A tyrosine on one of the target's helices offers a broad aromatic ring to a binder, in a site that also includes a phenylalanine, leucines, alanines and several polar side chains. The target is a bacterial flavoprotein domain-containing protein, and the binder is a nanobody.

Target sequence: MLQSKNILLGVSGGIAVYKAAALTSKLVQAGANVRVIMTESAREFVSPLTFQALSRHEVYVDTFKENNPKVIAHIDVADWADLILVAPATAHTIGKMAGGLADDMLTTTLLASTAPVWVAPAMNVHMYDHPAVKRNIRTLYEDGYRFIEPSEGYLACGYITLKRAIRRA

Starting nanobody: EVQLVESGGGQVETGGSLRLSCQASGSIFGIFMIAWFRQRPGKEREFVATILIEEGLTTYGSSVKGRFTISRDNAKSTVYLQMNSLKPEDTAVYYCYAQRPGRHSWGQGTQVTVSS

Folding the sequences together gives this model.
Amino acid sequence: MLQSKNILLGVSGGIAVYKAAALTSKLVQAGANVRVIMTESAREFVSPLTFQALSRHEVYVDTFKENNPKVIAHIDVADWADLILVAPATAHTIGKMAGGLADDMLTTTLLASTAPVWVAPAMNVHMYDHPAVKRNIRTLYEDGYRFIEPSEGYLACGYITLKRAIRRA
Amino acid sequence: EVQLVESGGGQVETGGSLRLSCQASGSIFGIFMIAWFRQRPGKEREFVATILIEEGLTTYGSSVKGRFTISRDNAKSTVYLQMNSLKPEDTAVYYCYAQRPGRHSWGQGTQVTVSS
Repeated sequence: MLQSKNILLGVSGGIAVYKAAALTSKLVQAGANVRVIMTESAREFVSPLTFQALSRHEVYVDTFKENNPKVIAHIDVADWADLILVAPATAHTIGKMAGGLADDMLTTTLLASTAPVWVAPAMNVHMYDHPAVKRNIRTLYEDGYRFIEPSEGYLACGYITLKRAIRRA
Repeated sequence: EVQLVESGGGQVETGGSLRLSCQASGSIFGIFMIAWFRQRPGKEREFVATILIEEGLTTYGSSVKGRFTISRDNAKSTVYLQMNSLKPEDTAVYYCYAQRPGRHSWGQGTQVTVSS
């Protein structure tokens, strides 16, 4: 049950970004409180205004790091989240996560949070099978990250998996 | 380019109804979301309603939920906003907004005035 759960959605670049819009709507309709972080590349595919409308909350976007008044924001949102979902997660974003990089708001927030993190990879099969990508995914798995397989309907898989992850055993 | 043309605005008394239309033309292939926003006097532009074109999912702002209904007619490339039980607080310029991958567009706006 997603009712009243605080879900942080990290949206990284790629053509699948528009699918995260439907996921946002479904999570909100299920009663979750959703906040969205978008990477710079994700903003090239979908306006932050779209996610603001769907989540009914301001969207966290990357700003200039040298003049970053948003440093406090990533700490606040990391503490707020009951669950973090990175969807879509590009090979680039997965690589940064595996390397422990904190060079944008998404990766900084991930390092600051103790919430469970689920990752939904979105890349072509050759990238997914590449040894470097496999190594990065294995590293994240060993670090305690969980993965959503994009088998049947990316949105349906992610939604069902999140419902099960929030359910108590 | 996407051109968005709003119509259906005007004056109506409290408790009345209006239906706004947003017709999309031009390079409309790929639009996955259409929304209505409004700007009340002295206020920032605020979210009213949205529809995800492929999924049919709708979302409403809390101040209009239960009174407004967004719908679409794909054959006419038009999205409607049915506004019922109108209040003076609904007086605003209403804007249509469309999102497609890599690009978004705003309409010119249509004035809605609700008198007491």

All structures and binding effects here come from computation, not measurement. Residues are numbered sequentially along each chain, without an antibody numbering scheme. That tyrosine is the target's Y18. Each step edits the nanobody and is compared with the reference, the best design so far.

T59L would impair recognition of the target. True?

Prediction: True, recognition suffers. The binder's T59, in CDR2, only grazes the target's S25, Q29, A53, L54 and R56. With leucine, the complex cannot be placed reliably. A larger, greasier side chain may fit this partly polar edge poorly.

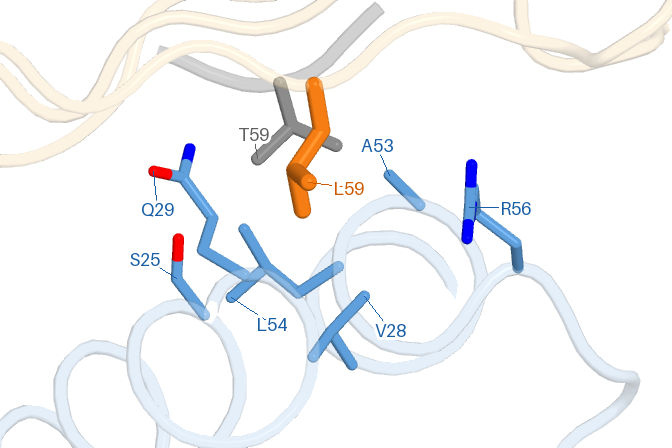
T59L near the target's S25, Q29, A53, L54 and R56, with the old side chain gray, the new one orange and target residues blue. Only one of the repeated predictions is pictured each time, with dashes for its possible hydrogen bonds; the text follows the consensus of the predictions, so the two can differ.

Relative to the reference, would M33V/T59R/Y97Q raise or lower binding?

Prediction: Lower it sharply, with no dependable binding geometry. In the reference, M33 in CDR1 rests on the target's T50, while Y97 in CDR3 hydrogen-bonds to the target's S47 and lies against L49. Both become shorter, and R59 could bring positive charge near the target's R56. Any of these might contribute.

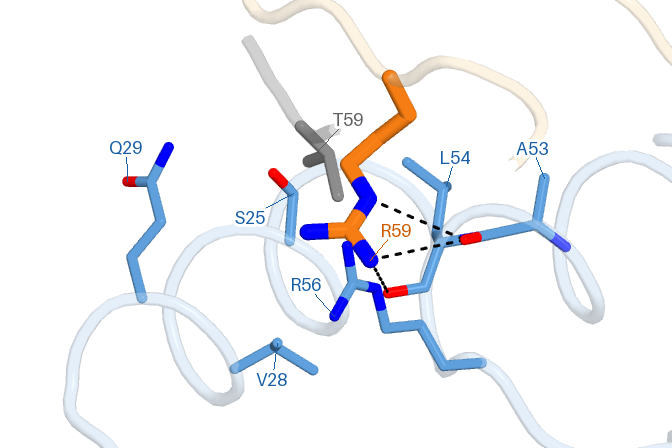
T59R with the target's S25, Q29, A53, L54 and R56.

Is Y97R/Q99T/P101H expected to increase affinity?

Prediction: No, a large decrease is expected, and the binder's position becomes uncertain. Besides Y97, this CDR3 change replaces P101, which skims the target's F45, and Q99, which touches the target's V46 and hydrogen-bonds to its T50 and S47 backbone. Threonine may be too short to bridge them, though no edit is isolated.

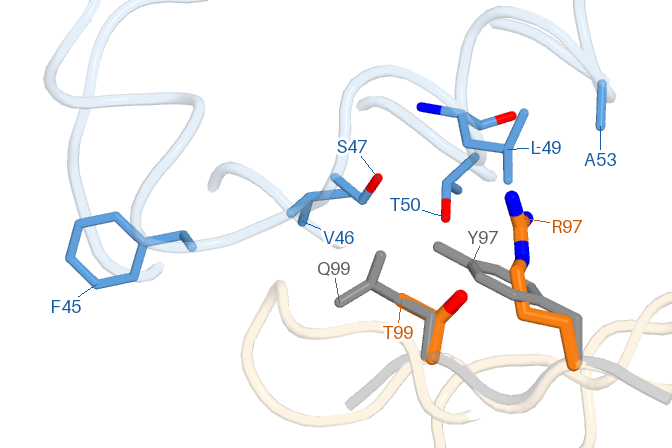
Q99T and Y97R, laid onto the earlier design's pose, with the target's F45, V46, S47, L49 and T50.

After L57I/R100N, does binding go down?

Prediction: Yes, it goes down, and no clear docking emerges. L57 in CDR2 leans on the target's K26, whereas R100 in CDR3 hardly reaches the target's F45. Isoleucine branches closer to the backbone and may pack differently, but the asparagine could also matter.

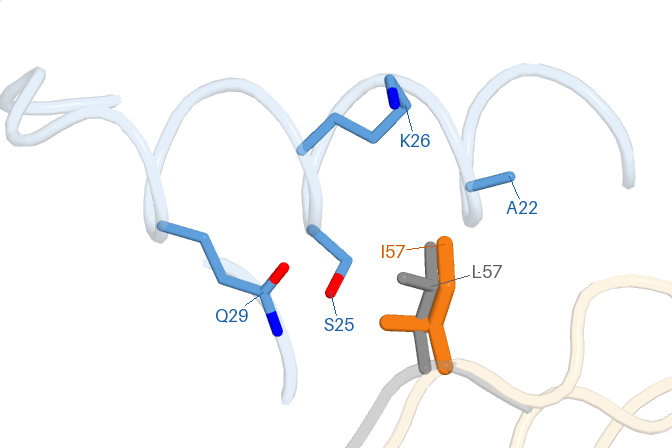
L57I with the target's A22, S25, K26 and Q29.

M33Y/T50L/L57S would impair recognition. True?

Prediction: True, and severely, leaving the arrangement unresolved. M33 sits on the target's T50, and the binder's own T50, in CDR2, brushes the target's L54. Enlarging both could crowd the interface, while serine at 57 offers little surface to the target's K26.

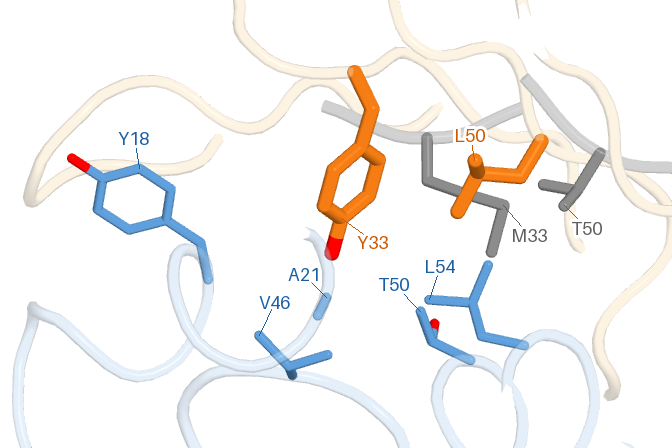
M33Y and the binder's T50L with the target's Y18, A21, V46, T50 and L54.

Would Y97V raise or lower binding?

Prediction: Lower it greatly, with no trustworthy model of the complex. This lone edit shows that position 97 matters. Tyrosine offers a ring to the target's L49 and a hydroxyl to its S47. Valine is hydrophobic too, but lacks both the reach and the polar tip.

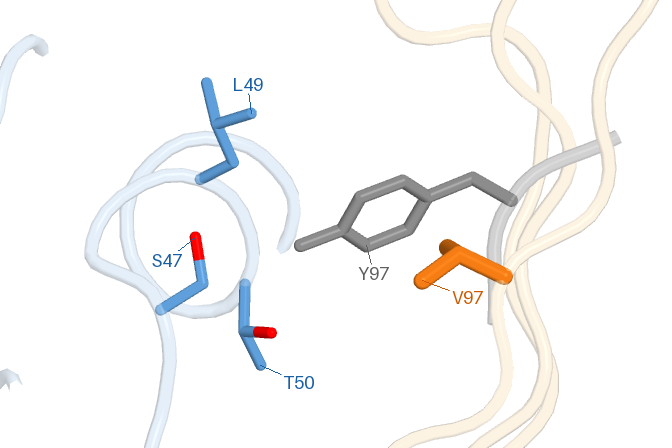
Y97V with the target's S47, L49 and T50.

Should we expect P101I to increase affinity?

Prediction: Yes, a large increase is expected. Proline makes only glancing contact with the target's F45, whereas isoleucine settles against the target's Y18. Covering that ring with a nonpolar side chain probably helps, and removing proline may also let CDR3 adjust. This design becomes the reference.

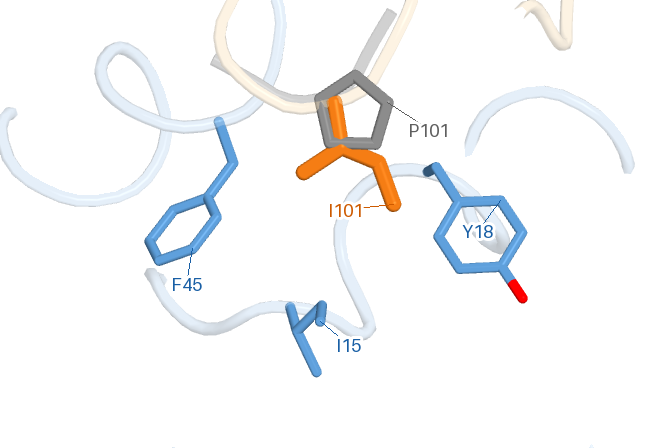
P101I with the target's I15, Y18 and F45.

After I101L, does binding fall?

Prediction: Yes, it falls. Leucine keeps the contact with the target's Y18 and also meets I15 and F45, so the contacts alone do not explain the loss. Isoleucine's shape may suit the loop better, and it stays.

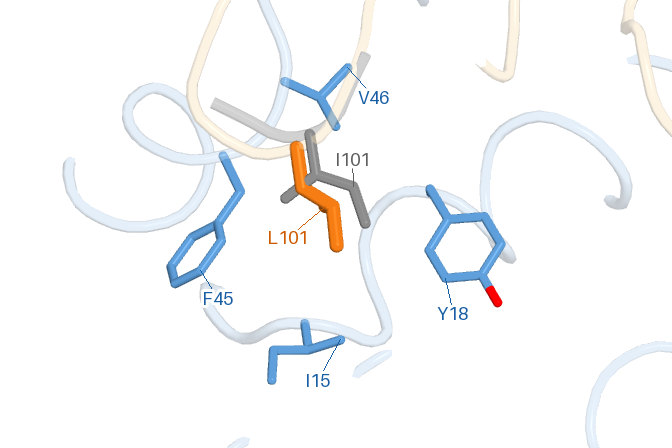
I101L with the target's I15, Y18, F45 and V46.

I53L/Q99E would impair recognition. True?

Prediction: Not true; recognition improves. Position 53, in CDR2, has no lasting target contact either way. Glutamate at 99 retains glutamine's hydrogen bonds to the target's T50 and S47 backbone, though it loses the packing against T50. A carboxylate may accept those bonds more strongly, but neither edit is tested alone. The gain comes despite the binder's K65 approaching the target's like-charged R56. Both edits join the reference.

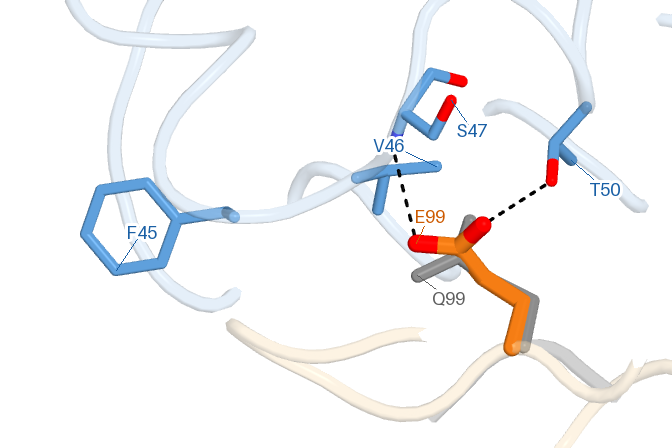
Q99E with the target's F45, V46, S47 and T50.

Relative to this reference, would F32L/I101M raise or lower binding?

Prediction: Lower it steeply, and the model finds no convincing fit. F32 in CDR1 lies against the target's Y18 and V46, and I101 against its I15 and Y18. Both of these partners of Y18 change together, so hydrophobicity alone seems insufficient without the matching shape.

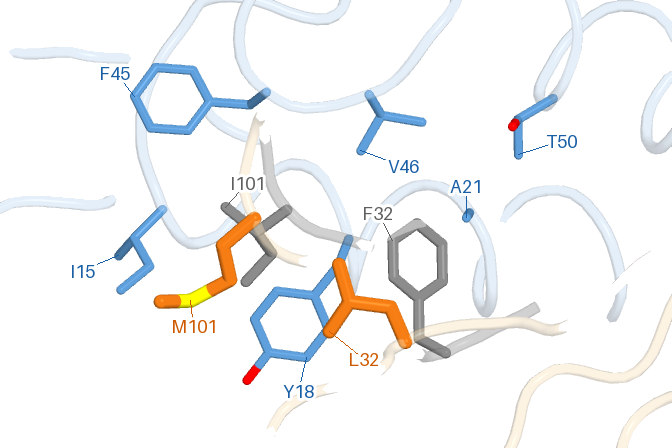
F32L and I101M with the target's I15, Y18, A21, F45, V46 and T50.

Is M33S/L52I/T58G expected to increase affinity?

Prediction: No, a large drop is expected. Serine at 33 scarcely reaches the target's T50. In CDR2, isoleucine at 52 keeps the target's A22 and L54 but loses A21, and position 58 loses its backbone hydrogen bond to the target's Q29. The binder's E55 and L57 also lose contacts with that helix, suggesting a loosened CDR2. New packing by the binder's T50 and E99 does not compensate.

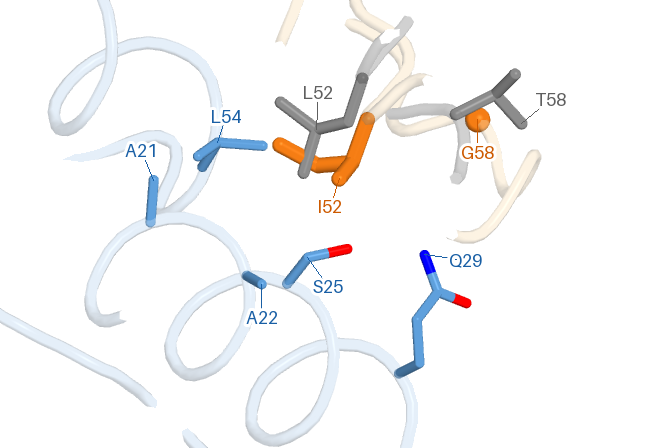
L52I and T58G with the target's A21, A22, S25, Q29 and L54.

After F29S/R100M/G102R, does binding go down?

Prediction: No, it goes up. Position 29, in CDR1, still has no steady contact, and position 100 still just skims the target's F45. Arginine at 102, in CDR3, preserves glycine's backbone hydrogen bond with F45 and adds packing against that residue, while E99 again rests on the target's T50. The added packing is a plausible cause, though not isolated. All three edits carry forward.

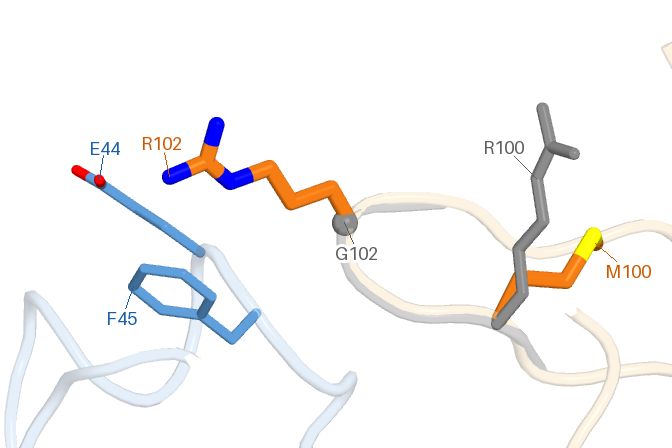
G102R and R100M with the target's E44 and F45.

T59I/Y97H/R102Q would impair recognition. True?

Prediction: True, heavily, and the binding mode becomes doubtful. In the reference, T59 now leans on the target's R56, and R102 on its F45. Histidine at 97 keeps a ring but may not span the target's L49 and S47 as tyrosine does. The three effects cannot be separated.

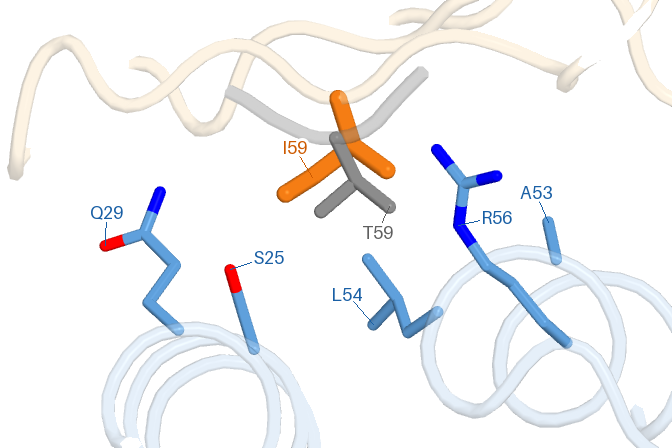
T59I with the target's S25, Q29, A53, L54 and R56.

Would Y97G raise or lower binding?

Prediction: Lower it greatly. Glycine retains neither the hydrogen bond to the target's S47 nor the contact with L49. The damage spreads: E99 loses a hydrogen bond to S47 and its packing on the target's T50, and the binder's L52 leaves the target's L54. Y97 therefore seems to steady the wider interface.

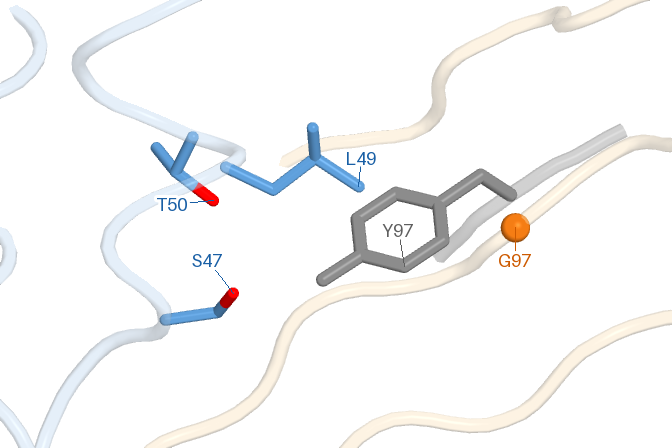
Y97G with the target's S47, L49 and T50.

Is T58Q expected to increase affinity?

Prediction: No, it should stay about the same. Position 58 bonds to the target's Q29 through its backbone, which glutamine supplies as well as threonine does. The reference keeps T58.

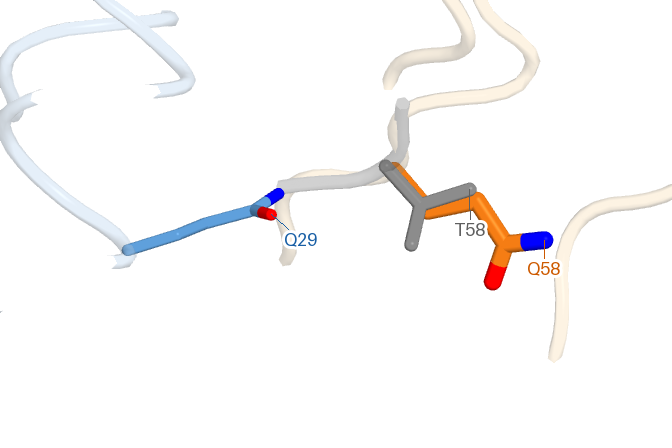
T58Q with the target's Q29.

After I28T/M33L/H104N, does binding fall?

Prediction: No, it stays roughly level. Position 28, in CDR1, has no persistent contact, and position 104, in CDR3, only grazes the target's S47 either way. Leucine at 33 trades the target's T50 for L54, which the binder's L52 gives up. Y97 and E99 each lose a hydrogen bond to S47, and the contacts do not explain why this costs so little. The reference stands.

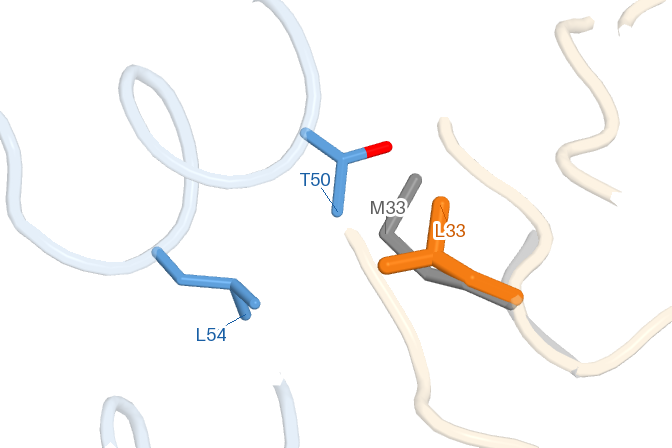
M33L with the target's T50 and L54.

F32Y/T59K/R102N would impair recognition. True?

Prediction: True, by a wide margin, with no credible placement. Tyrosine adds a hydroxyl where F32 meets the target's Y18 and V46, lysine could repel the target's R56, and asparagine offers its F45 less surface than arginine does. Each is a possible cause.

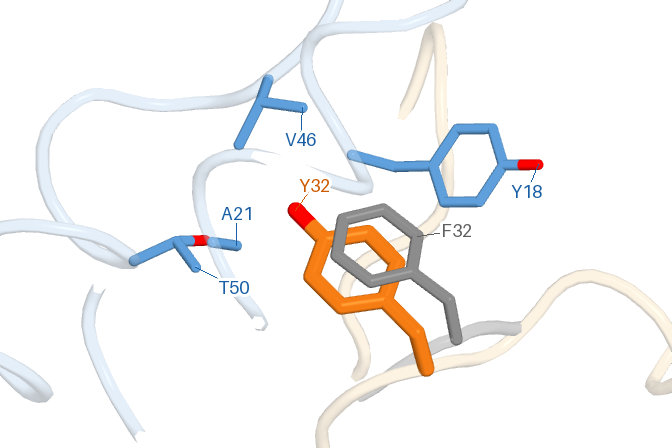
F32Y with the target's Y18, A21, V46 and T50.

Would F32T/L57W raise or lower binding?

Prediction: Lower it sharply, leaving the orientation unsettled. Threonine removes the ring that faces the target's Y18 and V46. Tryptophan may be too bulky where L57 fits along the target's A22, S25 and K26. Either could be responsible.

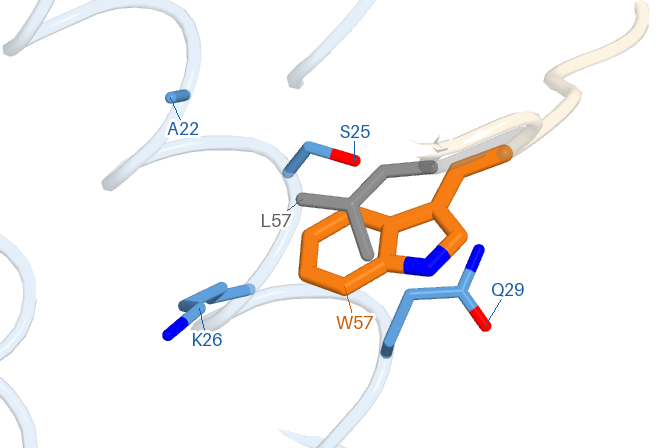
L57W with the target's A22, S25, K26 and Q29.

The best design overall carries F29S/I53L/Q99E/R100M/P101I/G102R. It is predicted to bind far better than the start, with a confidently modelled interface.

Final nanobody: EVQLVESGGGQVETGGSLRLSCQASGSISGIFMIAWFRQRPGKEREFVATILLEEGLTTYGSSVKGRFTISRDNAKSTVYLQMNSLKPEDTAVYYCYAEMIRRHSWGQGTQVTVSS

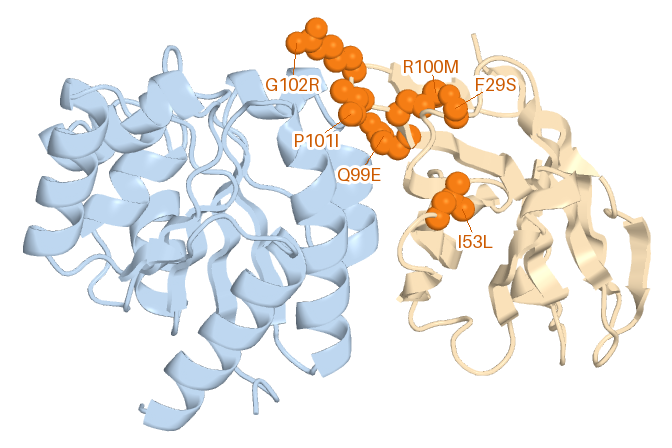
The whole final complex, with the target pale blue, the binder pale orange and side chains that differ from the start as orange spheres.

What does this target want from a binder? In CDR3, the predictions favor tyrosine at 97 for the target's L49 and S47, and isoleucine at 101, over proline or leucine, for its I15 and Y18. With less certainty, because they arrive alongside other edits, they favor glutamate at 99 for the target's S47 and T50, and arginine at 102 against its F45.

Elsewhere, they favor keeping F32 against the target's Y18 and V46, a medium-sized hydrophobic residue at 33, and leucines at 52 and 57 along the helix bearing the target's A22. Position 58 needs its backbone bond to the target's Q29, and the framework's F37 and W106 cover the target's L49.

They argue against shrinking Y97 or putting leucine at 59, and, from combined edits only, against replacing F32 or placing positive charge near the target's R56. Touching more of the target does not by itself improve predicted binding.